The starting design is an 81-residue minibinder that lays a four-stranded sheet and its first helix against a FabZ family 3-hydroxyacyl-ACP dehydratase from Acetobacteraceae.

Target: MRLETFEMLDRVTERTETRIATACRVPEESPVFEGHFPGYPLLPGVLMVEIMAQTAGWLMVERSGRTRMAVLAKVGEAKLRGQVRPGAALTAVAELIHDGSGYAVLRGELSEGTQKVAEVELTLKTFPFPVPELREAVVRRAEVLGL

Starting binder: GVLSLEMLKKYPGFYVPLDEKAKEDKLKLKPVPMKDDNGKDMIVLLFTIAKNGDVGILVTIAENEEEVEEIYNFVKSIVSQ

Backbone model:
Amino acid sequence: MRLETFEMLDRVTERTETRIATACRVPEESPVFEGHFPGYPLLPGVLMVEIMAQTAGWLMVERSGRTRMAVLAKVGEAKLRGQVRPGAALTAVAELIHDGSGYAVLRGELSEGTQKVAEVELTLKTFPFPVPELREAVVRRAEVLGL
Amino acid sequence: GVLSLEMLKKYPGFYVPLDEKAKEDKLKLKPVPMKDDNGKDMIVLLFTIAKNGDVGILVTIAENEEEVEEIYNFVKSIVSQ
């Protein structure tokens, strides 16, 4: 995981047609922690949401047979239930609620061990890959993540 | 500055880490006009992000050319900080 470049996911651990789980480890040090917060470094809530959003996006890529991609269009109700510190090992789960015409609604959850630290409803816009080189880059990244 | 929490809040998207092949392809900012699944116009934007030698692609969407310009100017203002 590299917070400053939004590389949030380390690997995919489980996937079905409607559900995906990922794992990541929050780094001990990051430029992000210098401002959030001095003397008490915490993973910002927006990055907790980003972990779940990227997890959801990968489900949608794989559901399409790698012919479509998804971008985060709307963050619904987000609940931040716990603080996340440097070094934390996290599991994210995204579960498909609705697969619509050009969009999807998913529920995201983020956990540290057995403790749920966040949950969110996500709306993704889905569409065909705009250029073949982007699809190729996404497919190579999927393989790095274990998809 | 860091390309950043402000970007995530204002223009959410999908992030793709670059590898050596994507660097060779020189994926650059390139507005790609498309139709969404409902026949409405949309524009897909690709931003190549660099920080300390690390490079990634942020993919986001815009509704029209005016919004493309606004997003471009916002990203440029953040990178130059």

The binder's sheet covers a largely nonpolar surface that includes target Met69, Val71, Phe127, Pro130 and Leu134, while its helix rests near target Phe6 and Val46. Salt bridges line the rim. All structures and outcomes here are computed predictions, untested by experiment. Each step edits the template, the best design so far, which changes only when a variant outranks it.

## Step 1

What do Leu3Ile and Ile57Pro do? The variant is inferior by the score. Binder position 57 loses target Leu134 and the binder shifts, perhaps because proline lacks the backbone NH that strands use for pairing.

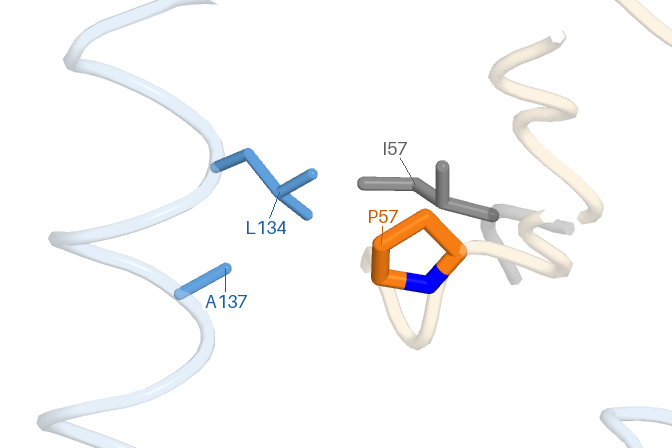
Ile57Pro near target Leu134 and Ala137, with the old side chain gray, the new orange and target residues blue. Throughout, dashed lines are the polar contacts of just the one model drawn; the text goes by what most predictions agree on, which may be fewer bonds.

## Step 2

How do Leu5Val, Leu46Pro and Val59Glu fare? They prove far inferior. All three original side chains meet nonpolar target residues, and the variant cannot be placed reliably. A strand proline and a buried charge are plausible causes.

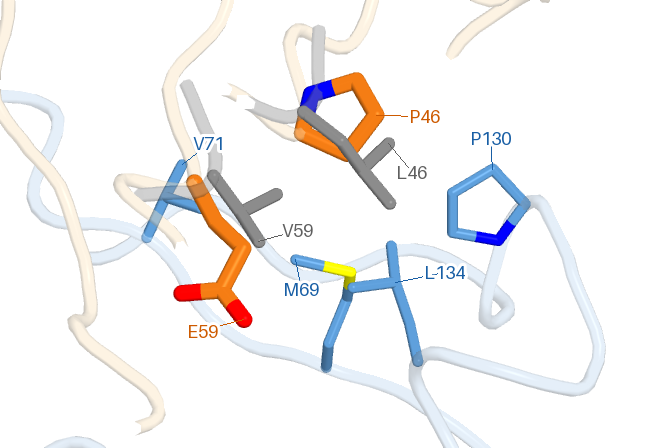
Val59Glu and Leu46Pro with target Met69, Val71, Pro130 and Leu134.

## Step 3

What follows from Val2Phe, Met7Ile and Lys30Arg? The result is superior by the score and becomes the template. Unlike the lysine, binder Arg30 reaches target Val131 and forms a salt bridge with target Glu133. The other new residues make no lasting contact, so arginine may be responsible, though it is not tested alone.

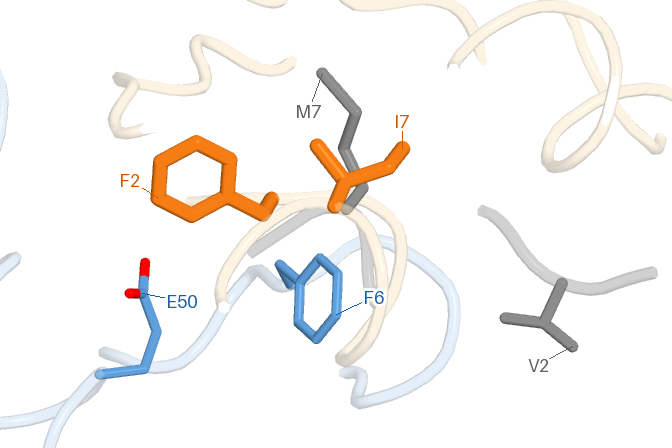
Val2Phe and Met7Ile near target Phe6 and Glu50, with the old binder overlaid on the new pose.

## Step 4

What about Phe2Val, Tyr15Phe and Val32Ile? The score is essentially unchanged. Binder Val2 finds target Pro31 and Val32, binder Phe15 meets target Phe6, and binder Ile32 keeps target Pro130. Lost packing on target Pro128 and Val131 may offset the gains.

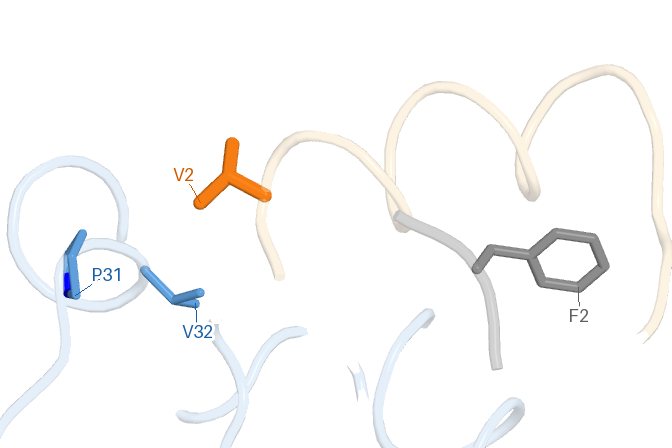
Phe2Val beside target Pro31 and Val32.

## Step 5

Do Lys28Glu and Glu66Lys matter? They leave the design about level. Neither position engages the target before or after its charge reverses.

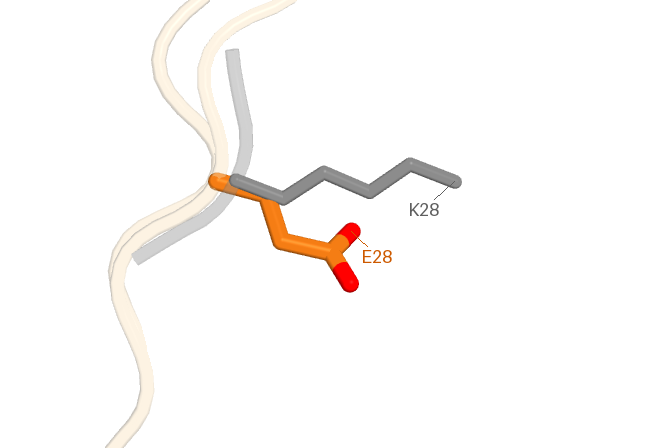
Lys28Glu, with no target residue close enough to draw.

## Step 6

How do Pro17Leu, Met34Leu and Asn38Tyr compare? By the score, they are inferior. Binder position 17 trades target Glu7 and Arg141 for target Thr5, and binder Leu34 loses most of methionine's packing on target Pro128 and Pro130. The tyrosine's hydrogen bond to the backbone of target Ser101 apparently cannot compensate.

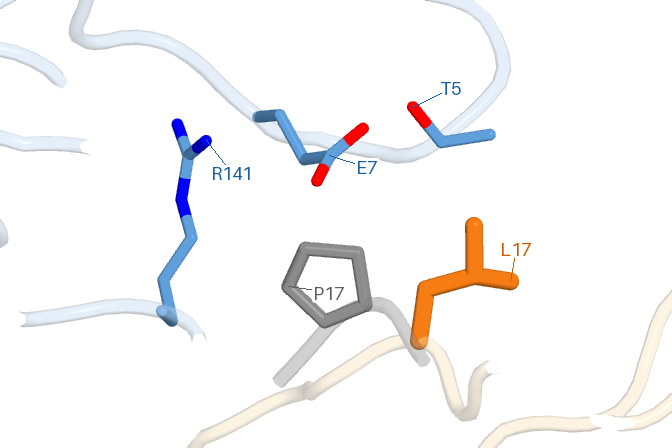
Pro17Leu with target Thr5, Glu7 and Arg141.

## Step 7

What comes of Phe2His, Asp36Pro and Val44Ile? A far inferior design results. The histidine gains contacts and the isoleucine keeps valine's, but proline removes the salt bridge to target Lys125 and may distort its strand.

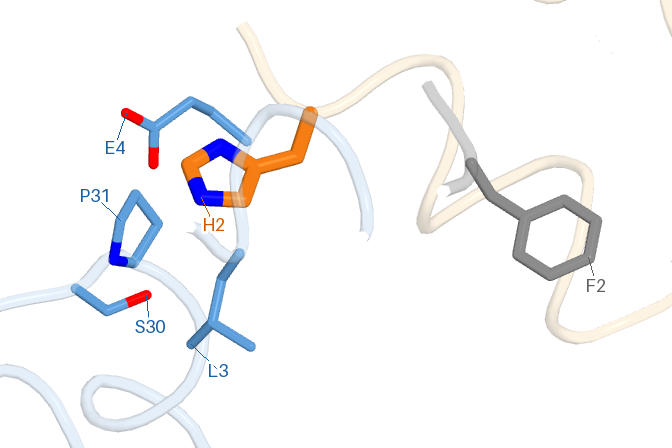
Phe2His near target Leu3, Glu4 and Pro31, with the old binder overlaid on the new pose.

## Step 8

And Tyr15Phe with Pro17Glu? This pair is far inferior by the score. Binder Glu17 pairs with target Arg2 but gives up packing on target Arg141 and brings a like charge near target Glu7. Since step 4 tolerates Tyr15Phe, glutamate is the likelier cause.

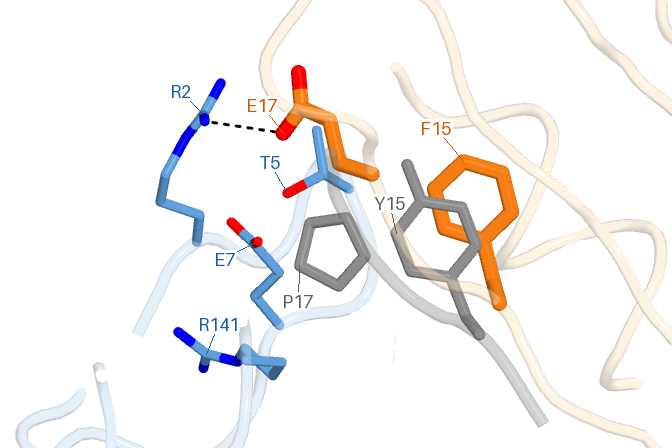
Pro17Glu and Tyr15Phe with target Arg2, Thr5, Glu7 and Arg141.

## Step 9

Where do Pro12Gly and Val44Ile rank? They roughly tie with the template. Glycine only grazes target Leu72, where proline rests, while isoleucine preserves the nonpolar contact with target Phe127 and Pro130.

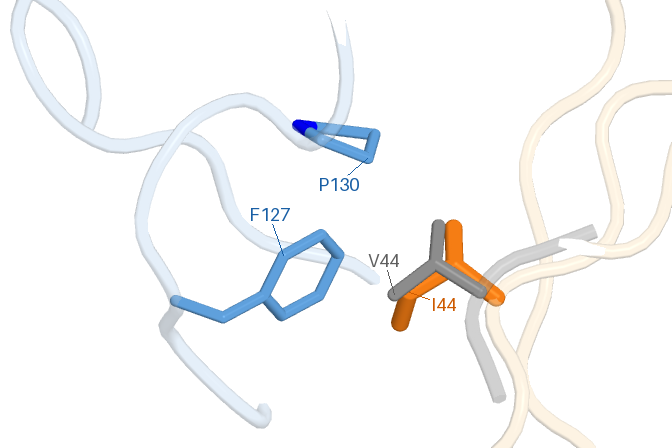
Val44Ile against target Phe127 and Pro130.

## Step 10

What changes with Leu3Trp and Asp37Gln? The score hardly moves. Tryptophan merely brushes target Glu4, and glutamine drops the salt bridge to target Arg68, suggesting that this pairing is dispensable.

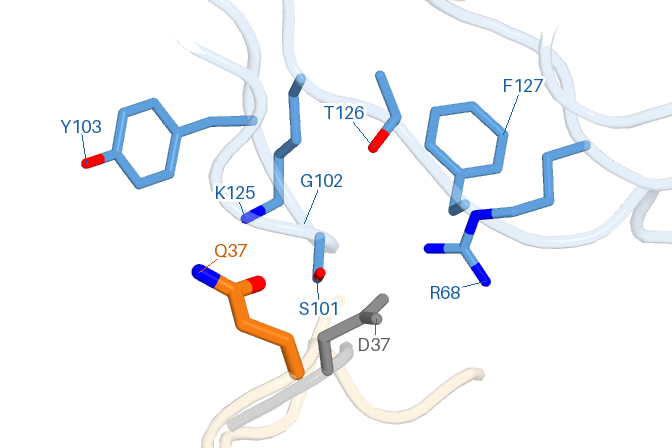
Asp37Gln near target Arg68, Ser101 and Gly102.

## Step 11

How do Pro12Ala and Asp36Tyr perform? The score marks them inferior. Alanine loosens contact with target Leu72 and Ala73, and the binder moves. Tyrosine hydrogen-bonds to the backbone of target Gly102 and lies against target Lys125, but lacks the charge that probably suits that lysine.

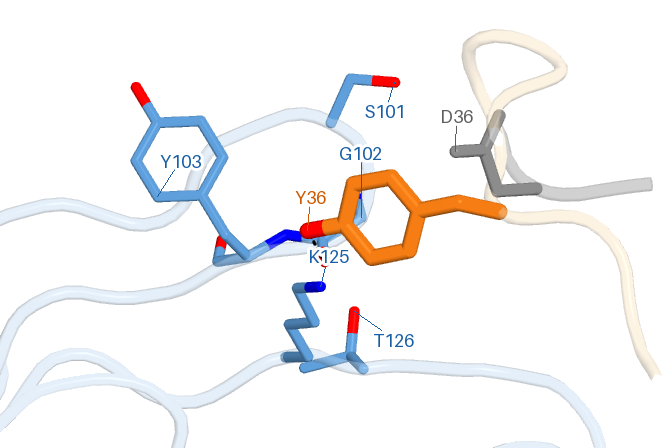
Asp36Tyr beside target Gly102 and Lys125.

## Step 12

What happens with Leu8Ile and Arg30Glu? The variant is far inferior. Binder position 8 still touches target Phe6, whereas position 30 loses target Val131 and Glu133. Repulsion between the two glutamates is a reasonable explanation.

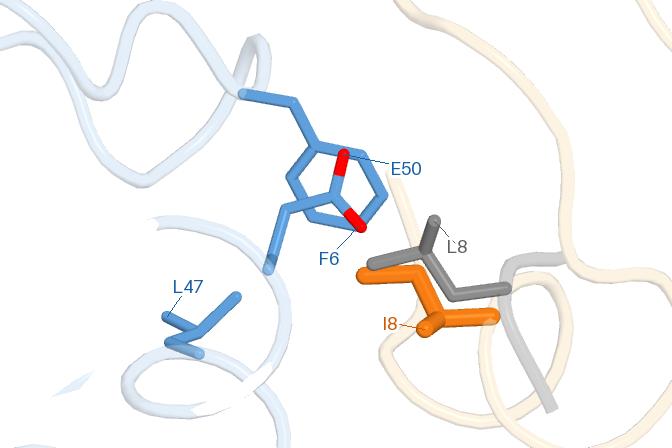
Leu8Ile with target Phe6, Leu47 and Glu50.

## Step 13

What do Val32Asp and Ile57Phe bring? Their score is far inferior. Aspartate, poorly suited to a nonpolar ring, leaves target Pro130, and phenylalanine meets target Ala137 instead of Leu134. The binder repositions, and its Arg30 loses the salt bridge.

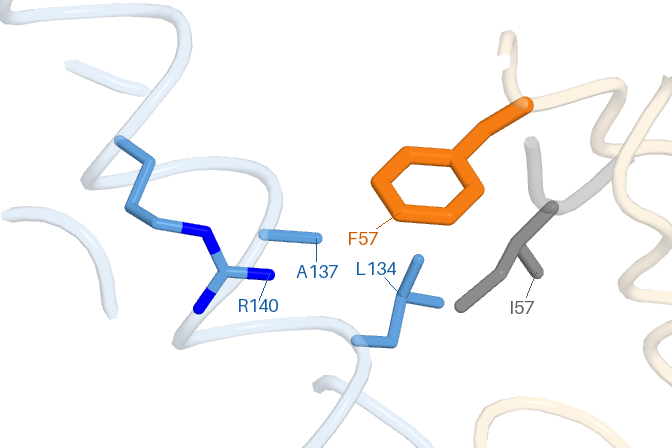
Ile57Phe near target Leu134, Ala137 and Arg140.

## Step 14

How do Gly56Leu and Thr60Met fare? Together they are superior by the score, and both join the template. Leucine reaches target Thr5 where glycine offers no side chain, and the first helix gains contact with target Pro44 and Val46. Binder position 60 stays off the target. Added packing or a steadier strand may help, but the edits' shares are unknown.

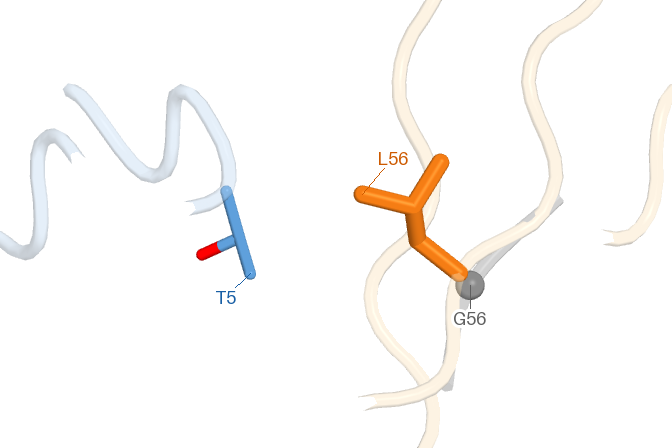
Gly56Leu beside target Thr5.

## Step 15

What about Val16Asn, Arg30Ile and Met42Gln? They come out far inferior, with no dependable placement. In the template, binder Val16 covers target Ala137 and Val138, binder Arg30 meets target Val131, and binder Met42 meets target Phe127. Polar amides probably suit these nonpolar patches poorly, and isoleucine lacks arginine's reach.

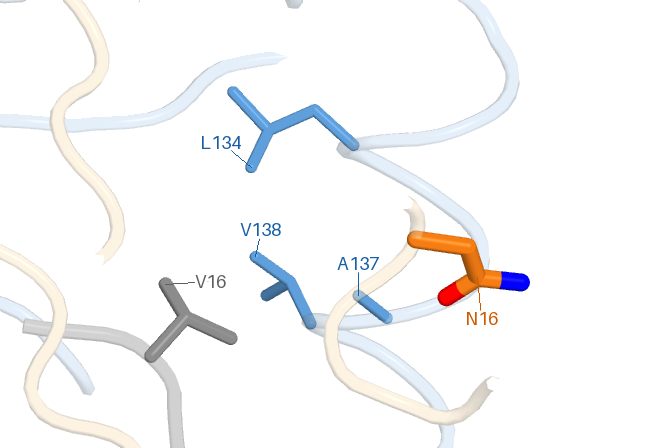
Val16Asn near target Leu134, Ala137 and Val138, with the variant overlaid on the earlier pose.

## Step 16

Do Leu46Ile and Ile57Val make a difference? Yes, they are inferior by the score. Binder position 46 keeps target Pro130, but the shorter valine scarcely reaches target Leu134, which may explain the loss.

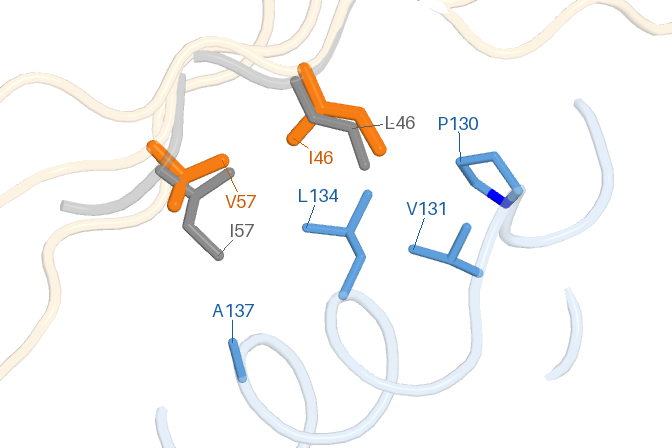
Leu46Ile and Ile57Val with target Pro130, Val131, Leu134 and Ala137.

## Step 17

Where do Tyr15Glu and Val16Met lead? They give a far inferior design. Glutamate abandons target Phe6, and the longer methionine sits on target Glu133 and Leu134 instead of Ala137 and Val138. The binder shifts, and its Leu5 loses target Pro44, Val46 and Leu47.

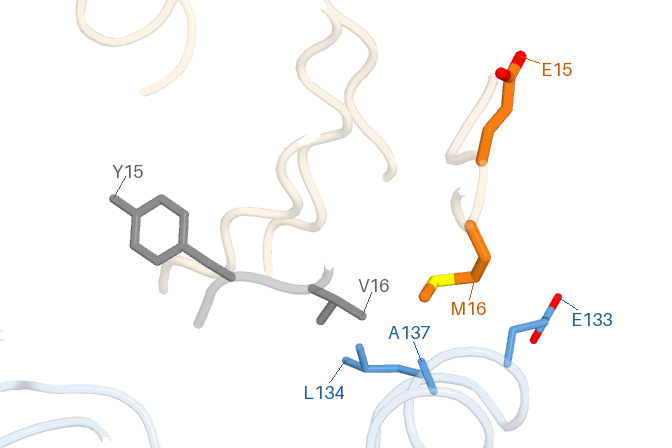
Val16Met and Tyr15Glu near target Glu133, Leu134 and Ala137, with the old binder overlaid on the new pose.

## Step 18

What do Glu66Lys and Ile78Val do? The score holds about steady. Both sit in the binder's second helix, without lasting target contact before or after.

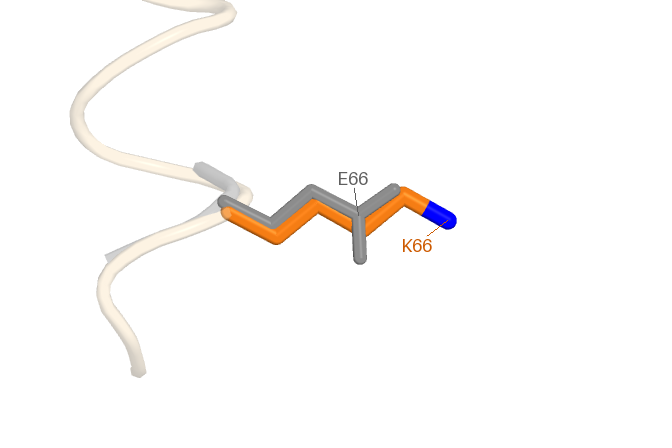
Glu66Lys, with no target residue near enough to show.

## Step 19

How do Phe2Lys, Leu3Val and Phe14Leu compare? The trio is inferior to the template. Binder position 3 loses target Thr5 and Phe6, while position 14 loses target Trp58 and only skims target Met69. Both smaller side chains probably leave surface uncovered, and the lysine finds no partner.

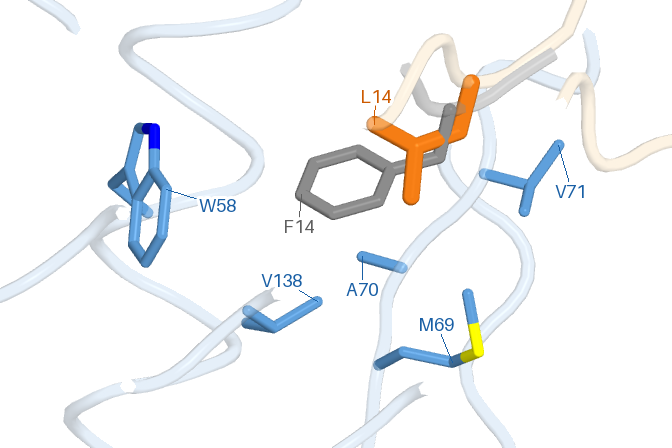
Phe14Leu with target Trp58, Met69, Ala70 and Val71.

## What the target wants

The best design comes from step 14 and carries Val2Phe, Met7Ile, Lys30Arg, Gly56Leu and Thr60Met. It is far superior to the start by the score, and its interface is predicted with confidence.

Final binder: GFLSLEILKKYPGFYVPLDEKAKEDKLKLRPVPMKDDNGKDMIVLLFTIAKNGDVLILVMIAENEEEVEEIYNFVKSIVSQ

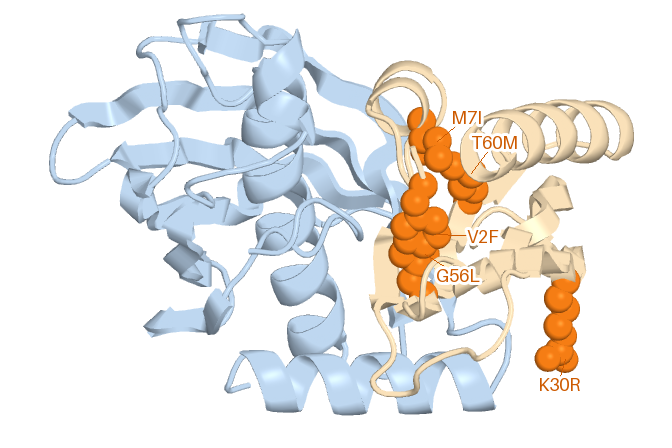
The final complex, with the target pale blue, the binder pale orange and side chains that differ from the start as orange spheres.

The predictions favor a broad, closely fitted nonpolar face, although grouped edits make each position's role an inference. On the binder, that means aromatics at 14 and 15 for target Trp58, Met69 and Phe6, compact Val16 for target Ala137 and Val138, and Pro17 against target Glu7 and Arg141. Nonpolar binder residues 32, 34, 42, 44 and 46 cover the target from Phe127 to Pro130, while binder Ile57 and Val59 meet target Leu134. Binder leucines at 3, 5, 8 and 56 cover the region around target Thr5, Phe6 and Val46.

At the rim, the predictions favor binder Asp36 opposite target Lys125, and binder Arg30 on target Val131, though its salt bridge is absent from the final model. They disfavor new prolines in strands, polar or charged groups on the nonpolar face, acids near target Glu7 or Glu133, and resizing binder Ile57.